The target was a heavy-metal-associated domain-containing protein from a Candidatus Woesearchaeota archaeon, and the sequence used may be just one domain of it.

Target sequence: MKTTITVKGTHCQSCAVLIKDICSEIPGVVRCDVDVKTGKTVIEHTGKLDLAKIKKEIESVGKYTVVV

The site spanned two helical stretches, Ser14 to Glu25 and Glu57 to Val61, and the loop residues Gly9, His11 and Gly62 to Tyr64. The binder was an antibody Fv, numbered sequentially along each chain. Its residues are marked HC (heavy chain) or LC (light chain), and unmarked residues belong to the target.

Starting design: VH: EVQLVESGAEVKKPGASVKVSCKASGYTSTRNYIHWVRQAPGQRLEWMGWIRIDTGNTKYSQKFQDRVTITRDTSASTAYMELSSLRSEDTAIYYCARAEFVYDSSTGHAKGLILAYWGQGTLVTVSS VL: QSALTQPASVSGSPGQSITISCTGTSSDVGDLLGLSWFQQHPGKAPKLMLYDVSKRASGVSSRFSGSKSGNTASLTISGLQAEDEADYYCSSYLSGGIYVFGGGTKLTVL

Structure prediction before any mutation:
């Protein structure tokens, strides 16, 4: 299954790499792809995705705003 | 202040396993990563893997993934590294290190992880 | 071959400046993400000296400075002192949560 979210505040490749890695630590996440320019983040996962946890984890490492 | 204390030196025979502990003390947050890094005599530092203490999630170096297991005991603030099927070339000092996020002061974003605190190292000797 | 390349050794006299290079040799490490420098004296654990290319860790002398140009980072030690004699390693963070270390550079103070 795939879920798309928007991560506002991305502006560099380092941001995208770190967000991708943090997102991929969440249970059920198979892959997480971040578009630096738009903040579009496509999450490939199994089962029900805990969007509140994903938002919390991403926002904990910067002044990001995650729009579900 | 963060301190990392590792278990004592070990002498093992080929084919055995070793389990090294790394106890963290001092001020720590629940979001922390313990890395394991080894150094054979006269050789460079080799990254082996990490564990995130609060979740138990792990990442392993491709070189070691078939033989290394990293675990933790959150109640004891301790991480463990177990290396199986030991060979003589596994003779090395095994370090644990605590990673911390580095933040950009202008944006407030994490820019990466740094290995800020290191254990004293555990010598593991593998000899026949 | 190592993903981060360092010279095997460098030397200098007390009071001089020396520079140690660290080059990312593949597309995976060429950006030098989270580039750090460690000092290691014999029998001791590595000590973080610089992080994020140029930022000094707490308690590290301003004699240690860092820079980056393209895929090469540099550690510069000015006013070289006998206690600076050690091995120096660079490291970088890769996508997927992977760390790499350079091969290390032995600094000799003559």
């Amino acid at each position: 299954m795939k879920t798309t979210i928007t991560v506002k505040g991305t502006h560099c490749q380092s941001c995208a790499v770190l967000i991708k890695d943090i997102c991929s630590e969440i249970p059920g996440v198979v892959r997480c792809d971040v578009d630096v320019k738009t903040g579009k983040t496509v999450i490939e996962h199994t089962g029900k995705l805990d969007l509140a946890k994903i938002k919390k984890e991403i926002e904990s490492v910067g002044k990001y705003t995650v729009v579900v | 202040e963060v301190q990392l204390v590792e278990s004592g030196a070990e002498v093992k025979k080929p084919g055995a396993s070793v389990k090294v502990s790394c106890k963290a003390s001092g001020y720590t947050s629940t979001r922390n990563y313990i890395h394991w890094v080894r150094q054979a005599p006269g050789q460079r530092l080799e990254w082996m893997g990490w564990i995130r203490i609060d979740t138990g999630n792990t990442k392993y170096s491709q070189k070691f993934q078939d033989r290394v297991t990293i675990t933790r005991d959150t109640s004891a603030s301790t991480a463990y590294m177990e290396l199986s099927s030991l060979r003589s070339e596994d003779t090395a000092i095994y370090y644990c290190a605590r990673a911390e996020f580095v933040y950009d002061s202008s944006t407030g974003h994490a820019k990466g992880l740094i290995l800020a605190y290191w254990g004293q190292g555990t010598l593991v000797t593998v000899s026949s | 071959q190592s993903a981060l390349t360092q010279p095997a050794s460098v030397s200098g006299s007390p009071g001089q400046s020396i520079t140690i290079s660290c080059t990312g040799t593949s597309s995976d490490v060429g950006d030098l993400l989270g580039l750090s420098w460690f000092q290691q004296h014999p029998g001791k654990a590595p000590k973080l000296m610089l992080y994020d290319v140029s930022k000094r860790a707490s308690g590290v002398s301003s004699r240690f400075s860092g820079s980056k140009s393209g895929n090469t980072a540099s550690l510069t030690i000015s006013g070289l002192q006998a206690e600076d004699e050690a091995d120096y390693y660079c490291s970088s963070y890769l996508s997927g949560g992977i760390y790499v270390f350079g091969g290390g550079t032995k600094l000799t103070v003559l």

At the outset, HC CDR-H1 and CDR-H2 faced Glu25 and Glu57, CDR-H3 reached across Leu18 and Val61 to the loops, and the LC met Val17 and Asp21. Each candidate was built from the best design so far, the incumbent, and compared with it. All structures and binding effects here came from computation, and none was measured.

## Candidate 1: HC Y33Q

HC Y33Q, in CDR-H1, ranked better and became the incumbent. HC Tyr33 had packed against Glu25 and hydrogen-bonded to it, whereas the glutamine made no stable contact. HC Arg31 gained a salt bridge to Glu25 while losing its hydrogen bond to Ser60, and LC Tyr93 settled against Leu18. Removing the ring may have let a charged partner reach the glutamate.

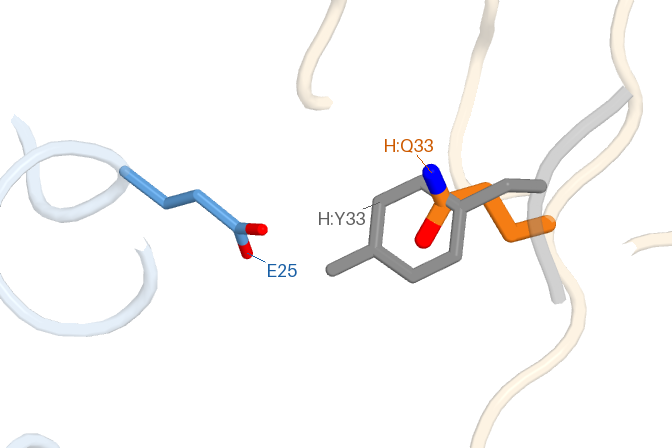
HC Y33Q beside Glu25, with the old side chain in gray, the new one in orange and the target in blue. Dashes in these pictures mark polar contacts in a single prediction; the text goes by what most predictions agree on, which may be fewer bonds.

## Candidate 2: HC H109N

With HC H109N, in CDR-H3, computed binding held level and the incumbent stayed. Asparagine kept the histidine's hydrogen bonds to the backbone of Gly9 and Lys63 and its packing on Gly62 and Tyr64. Packing on His11, Cys15 and Lys63 was lost, which suggested that the backbone bonds mattered more than the ring.

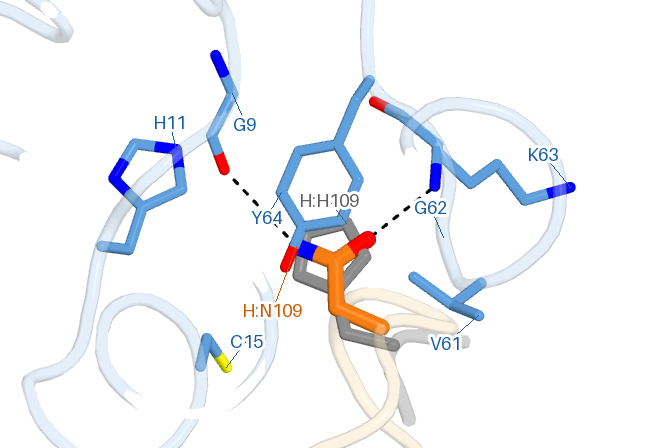
HC H109N among Gly9, His11, Cys15 and Val61 to Tyr64.

## Candidate 3: HC F101H

HC F101H ranked far worse and was discarded. HC Phe101, in CDR-H3, had rested on Val61, but the variant could not be placed reliably on the target. A polar imidazole was probably a poor replacement for a phenyl ring on this nonpolar surface.

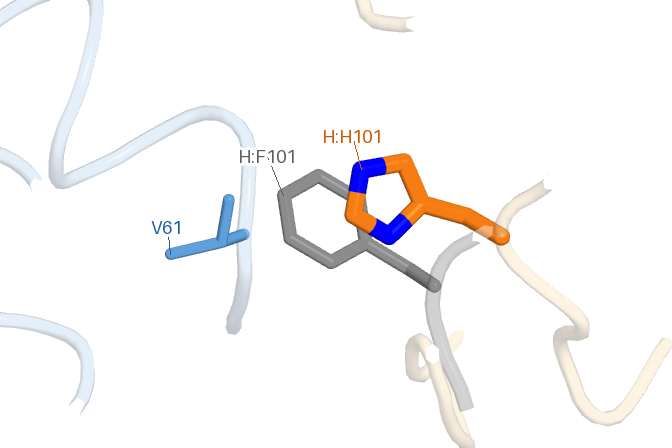
HC F101H near Val61, with the variant overlaid on the earlier pose.

## Candidate 4: LC S95Y

LC S95Y, in CDR-L3, sent computed binding sharply down and was dropped. The serine had only grazed Val17, Lys20 and Asp21. With tyrosine, no dependable binding arrangement emerged, perhaps because the ring needed more room than there was beside the helix.

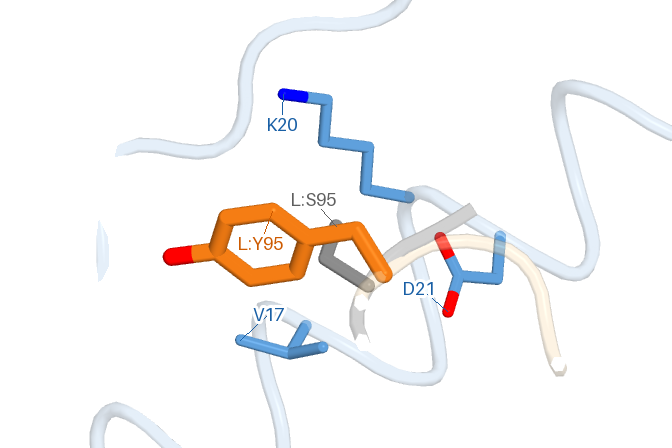
LC S95Y superimposed on the earlier pose, next to Val17, Lys20 and Asp21.

## Candidate 5: HC F101L and HC G112R

The CDR-H3 pair HC F101L and HC G112R ranked worse and was not kept. Leucine still packed on Val61, and the arginine only brushed Val17 and Leu18, much as the glycine had brushed Leu18. The binder shifted, gaining contacts from HC Gln33 to Glu25 and HC Lys111 to Ser14. However, HC His109 lost its Gly9 hydrogen bond and Cys15 packing, and LC Tyr93 left Leu18. Neither mutation could be blamed individually.

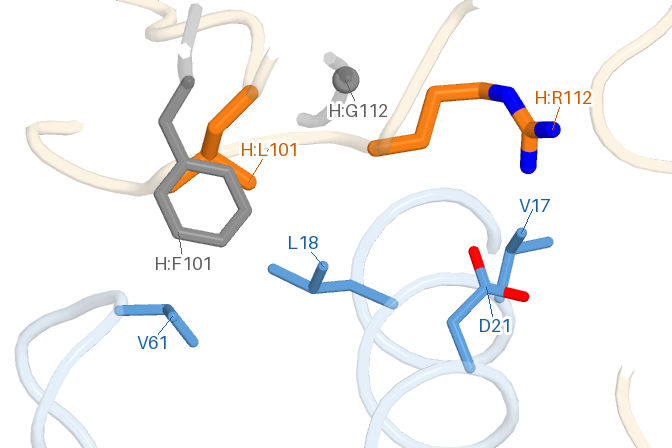
HC F101L and HC G112R with Val17, Leu18, Asp21 and Val61.

## Candidate 6: LC G96T

Computed binding went down steeply with LC G96T, so the incumbent stood. LC Gly96, in CDR-L3, had hydrogen-bonded to Asp21 through its backbone, and the threonine variant gave no trustworthy pose. Glycine permits close approaches and backbone angles that a branched residue resists, and this loop may have needed either.

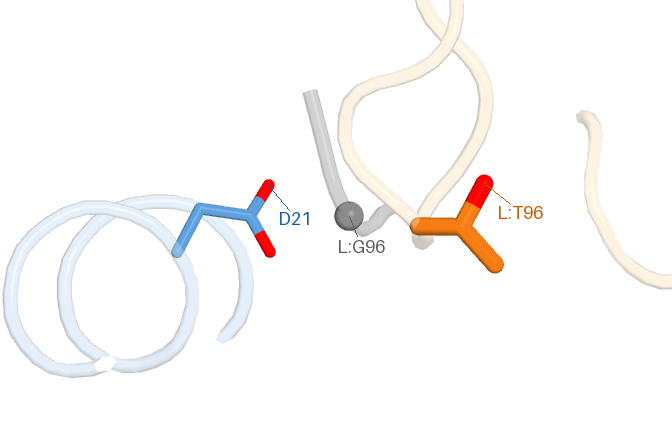
LC G96T near Asp21, with the variant placed on the earlier pose.

## Candidate 7: LC S95T

LC S95T ranked worse and was set aside. The threonine lightly touched Lys20 and Asp21 but no longer Val17. Elsewhere, LC Tyr93 came off Leu18 and HC His109 off Cys15. Even one extra methyl group seemed to disturb how the loop sat.

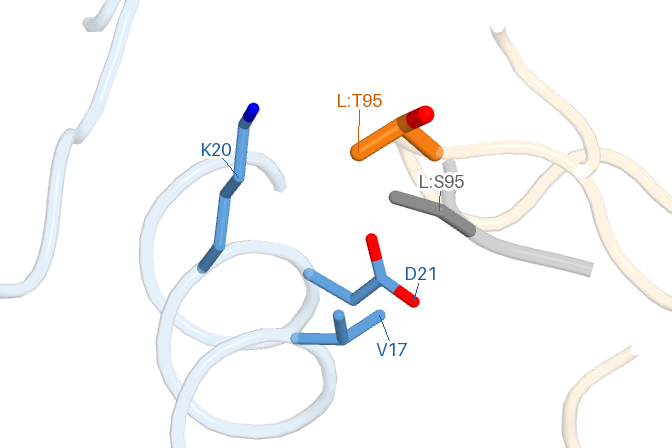
LC S95T alongside Val17, Lys20 and Asp21.

## Candidate 8: HC W50Q

HC W50Q, in CDR-H2, lowered computed binding and was not carried forward. The tryptophan had packed against Glu25, but glutamine found no lasting contact. HC Asn57 also lost a hydrogen bond to the Glu25 backbone, and HC His109 left Cys15. New CDR-H3 contacts with Gly9, Cys12 and Tyr64 apparently did not make up for the missing indole.

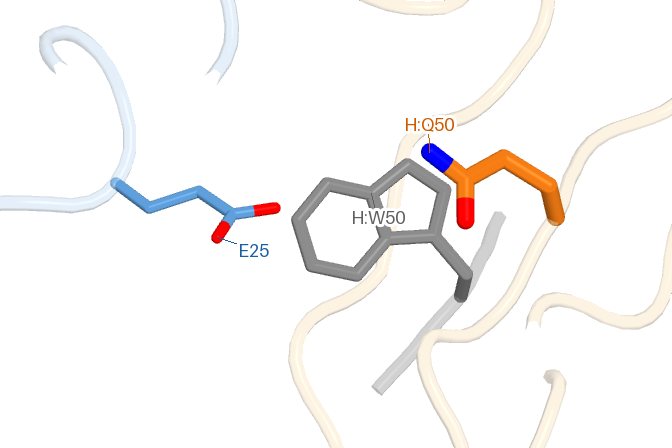
HC W50Q next to Glu25.

## Candidate 9: LC G97Q

LC G97Q, in CDR-L3, ranked about the same, leaving the incumbent in place. Where glycine had made only slight contact with Asp21 in this comparison, glutamine packed on it and hydrogen-bonded to its backbone and to Glu25. HC Phe101 gained packing on Leu18 as LC Tyr93 lost it. Exposed polar groups already bond well to water, which may be why the added bonds brought no advantage.

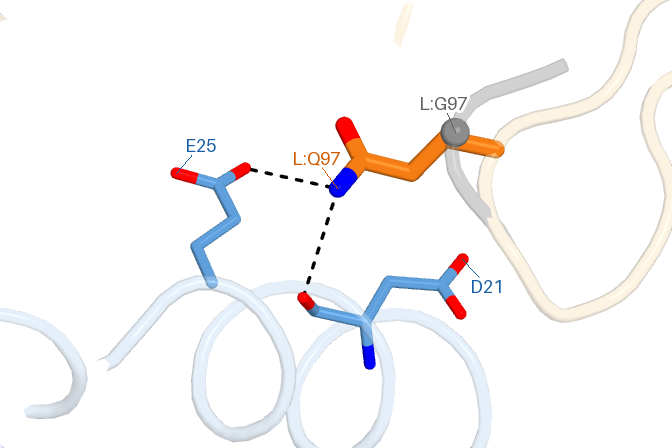
LC G97Q with Asp21 and Glu25.

## Candidate 10: HC T55V and LC S95F

Together, HC T55V and LC S95F ranked worse and were rejected. In CDR-H2, the valine gave up the threonine's faint contacts with Lys53 and Glu57. The phenylalanine packed on Lys20, Ser24 and Val30 to Cys32, and the binder moved. HC Arg31 gained a salt bridge to Asp21, HC Gln33 bonded to Glu25 and HC Phe101 reached Leu18, but HC Asn57, HC His109 and LC Tyr93 each lost a contact. The pairing left the cause uncertain, although the result matched the other enlargements of LC Ser95.

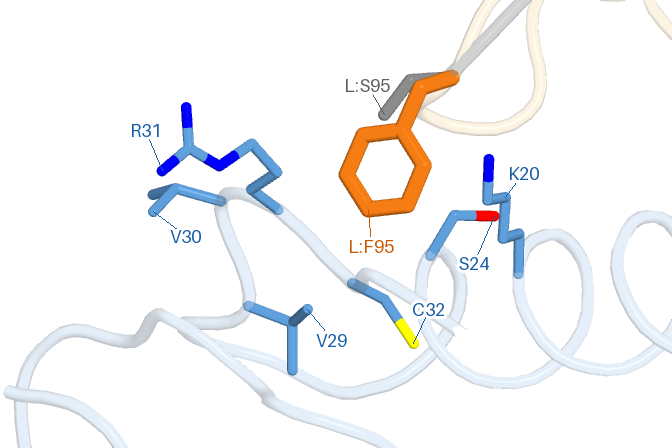
LC S95F with Lys20, Ser24 and Val29 to Cys32, the old binder overlaid on the new pose.

## Candidate 11: LC L33M

LC L33M, in CDR-L1, raised computed binding and took over as the incumbent. Leucine had scarcely reached Ser14 and Val17, while methionine packed on both and on Leu18. Its longer, flexible side chain probably fitted this largely nonpolar helix face better, outweighing the loss of HC His109 packing on Cys15.

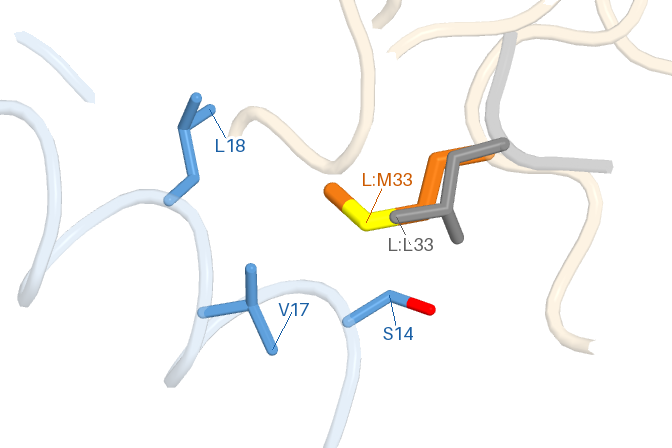
LC L33M against Ser14, Val17 and Leu18.

## Candidate 12: HC T107W

HC T107W, in CDR-H3, ranked worse and was not adopted. The threonine had skimmed Lys63, and the tryptophan packed on His11 instead. Nearby HC His109 moved toward His11 and Cys15, losing its packing on Gly62 and Lys63 and its hydrogen bond to the Lys63 backbone. The new ring contact seemed to come at the expense of a more useful anchor.

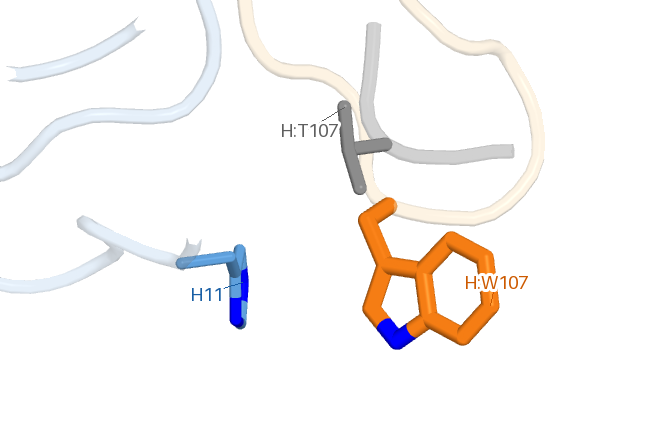
HC T107W beside His11.

## Candidate 13: HC R52V

HC R52V brought a large fall in computed binding, and the arginine was retained. From CDR-H2, HC Arg52 had formed salt bridges with both Glu25 and Glu57, whereas valine hardly reached Glu25. HC His109 regained Cys15, but the short, neutral residue left two acidic side chains without this positive partner, the likely cause of the drop.

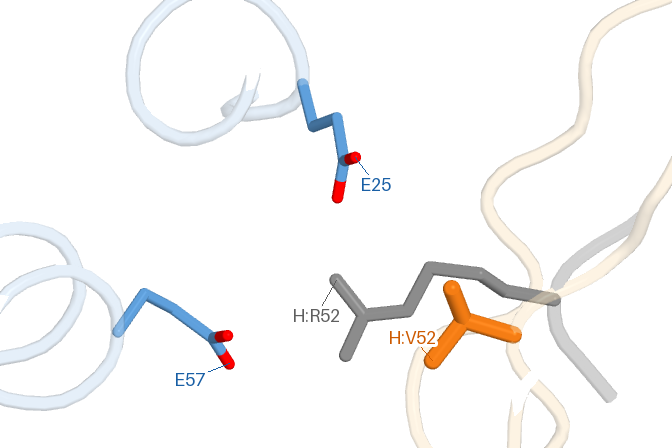
HC R52V with Glu25 and Glu57.

## Candidate 14: HC W50F

HC W50F ranked far worse and went no further. Like glutamine before it, phenylalanine failed to keep the tryptophan's packing on Glu25, so aromatic character alone was not enough. The indole's size and shape probably mattered, though the contacts did not explain why this substitution cost so much.

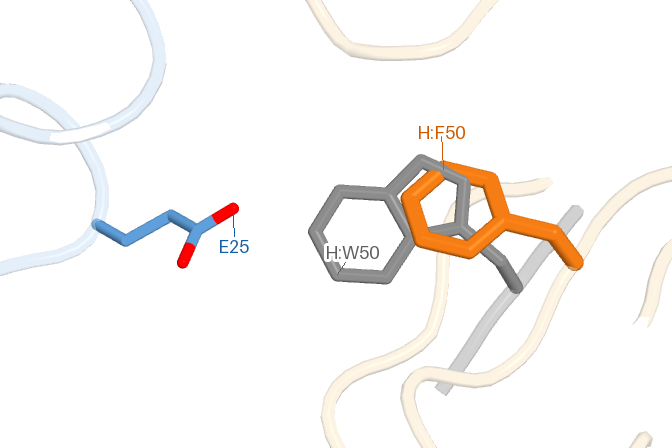
HC W50F near Glu25.

## Candidate 15: LC G97P

Under LC G97P, computed binding went down heavily and the incumbent remained. Here the glycine backbone had hydrogen-bonded to Asp21, which proline merely grazed. LC Ser95 picked up a bond to Asp21, but LC Met33 lost Ser14 and LC Tyr93 lost Leu18. Since glutamine had been tolerated, proline's rigidity and missing backbone NH were the likelier problem than its size.

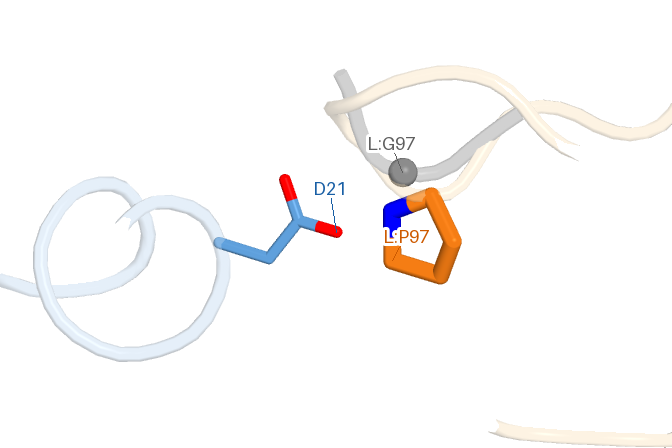
LC G97P next to Asp21.

## Candidate 16: HC N57V and HC H109N

The combination of HC N57V and HC H109N ranked better and became the incumbent. In CDR-H2, HC Val57 packed on Glu25, which the asparagine had only just touched in this comparison. HC Asn109 kept the bonds to the Gly9 and Lys63 backbone and the packing on Gly62 and Tyr64, giving up packing on Lys63. HC H109N had been neutral in an earlier background, hinting that the valine helped, but HC N57V was never tested alone.

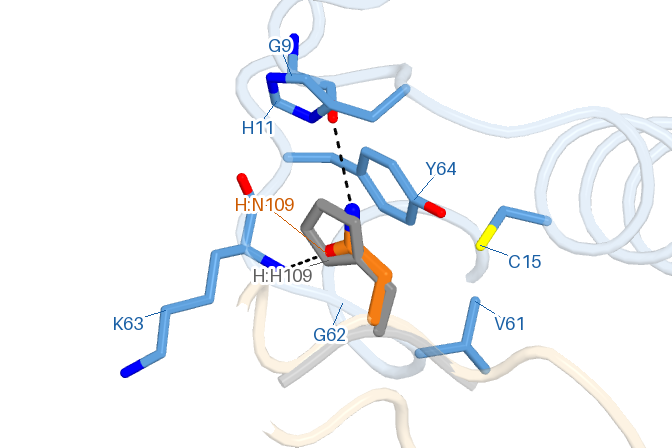
HC H109N with Gly9, His11, Cys15 and Val61 to Tyr64.

## Candidate 17: HC T107W and LC G97Q

HC T107W with LC G97Q left computed binding essentially unchanged, and neither was kept. The tryptophan packed on His11, as the threonine already did in this incumbent. The glutamine replaced the glycine's backbone bond to Asp21 with packing on that residue and hydrogen bonds to its backbone and to Glu25. HC Asn109 also reached Cys15. Again, added contacts did not improve the ranking.

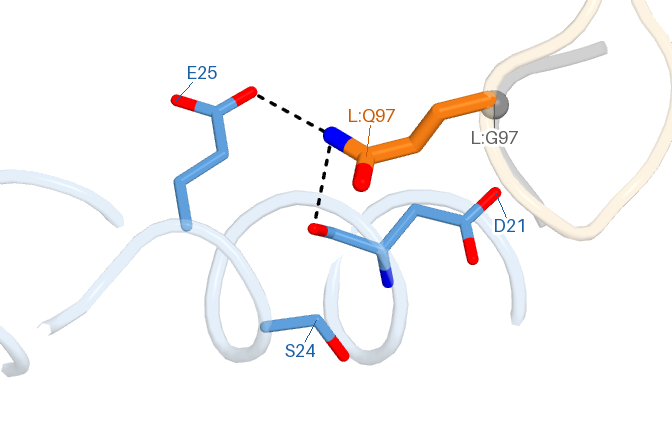
LC G97Q with Asp21, Ser24 and Glu25.

## The final design and the target's preferences

The best design was candidate 16, carrying HC Y33Q, HC N57V, HC H109N and LC L33M. It ranked far better than the start, and its interface was predicted with confidence.

Final design: VH: EVQLVESGAEVKKPGASVKVSCKASGYTSTRNQIHWVRQAPGQRLEWMGWIRIDTGVTKYSQKFQDRVTITRDTSASTAYMELSSLRSEDTAIYYCARAEFVYDSSTGNAKGLILAYWGQGTLVTVSS VL: QSALTQPASVSGSPGQSITISCTGTSSDVGDLMGLSWFQQHPGKAPKLMLYDVSKRASGVSSRFSGSKSGNTASLTISGLQAEDEADYYCSSYLSGGIYVFGGGTKLTVL

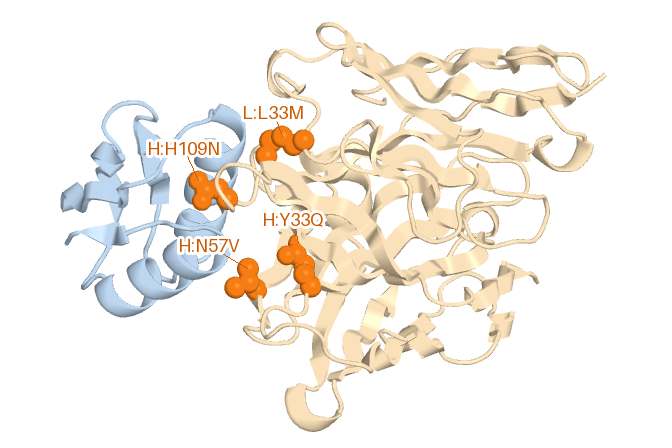
The whole final complex, with the target in pale blue, the binder in pale orange and the side chains changed from the start as orange spheres.

At the acidic patch, the predictions favored positive charge, with HC Arg52 bridging Glu25 and Glu57 and HC Arg31 also pairing with Glu25. Packing on Glu25 came from HC Val57 and from HC Trp50, for which neither glutamine nor phenylalanine could stand in. Glutamine was preferred to tyrosine at HC 33.

The nonpolar surface of Val17, Leu18 and Val61 suited hydrophobic side chains, notably HC Phe101 and LC Met33, with LC Tyr93 also on Leu18. The target's loop backbone called for a hydrogen-bonding residue at HC 109, either asparagine or histidine, next to the backbone bond from HC Ala110 to Val61. Near Asp21, the predictions favored a small serine at LC 95, glycine at LC 96, and glycine or glutamine at LC 97.

The changes to avoid were removing the charge at HC 52, shrinking HC Trp50, putting a polar ring at HC 101, enlarging LC 95 or LC 96, and placing proline at LC 97. Extra contacts, such as those from tryptophan at HC 107, did not by themselves raise predicted binding.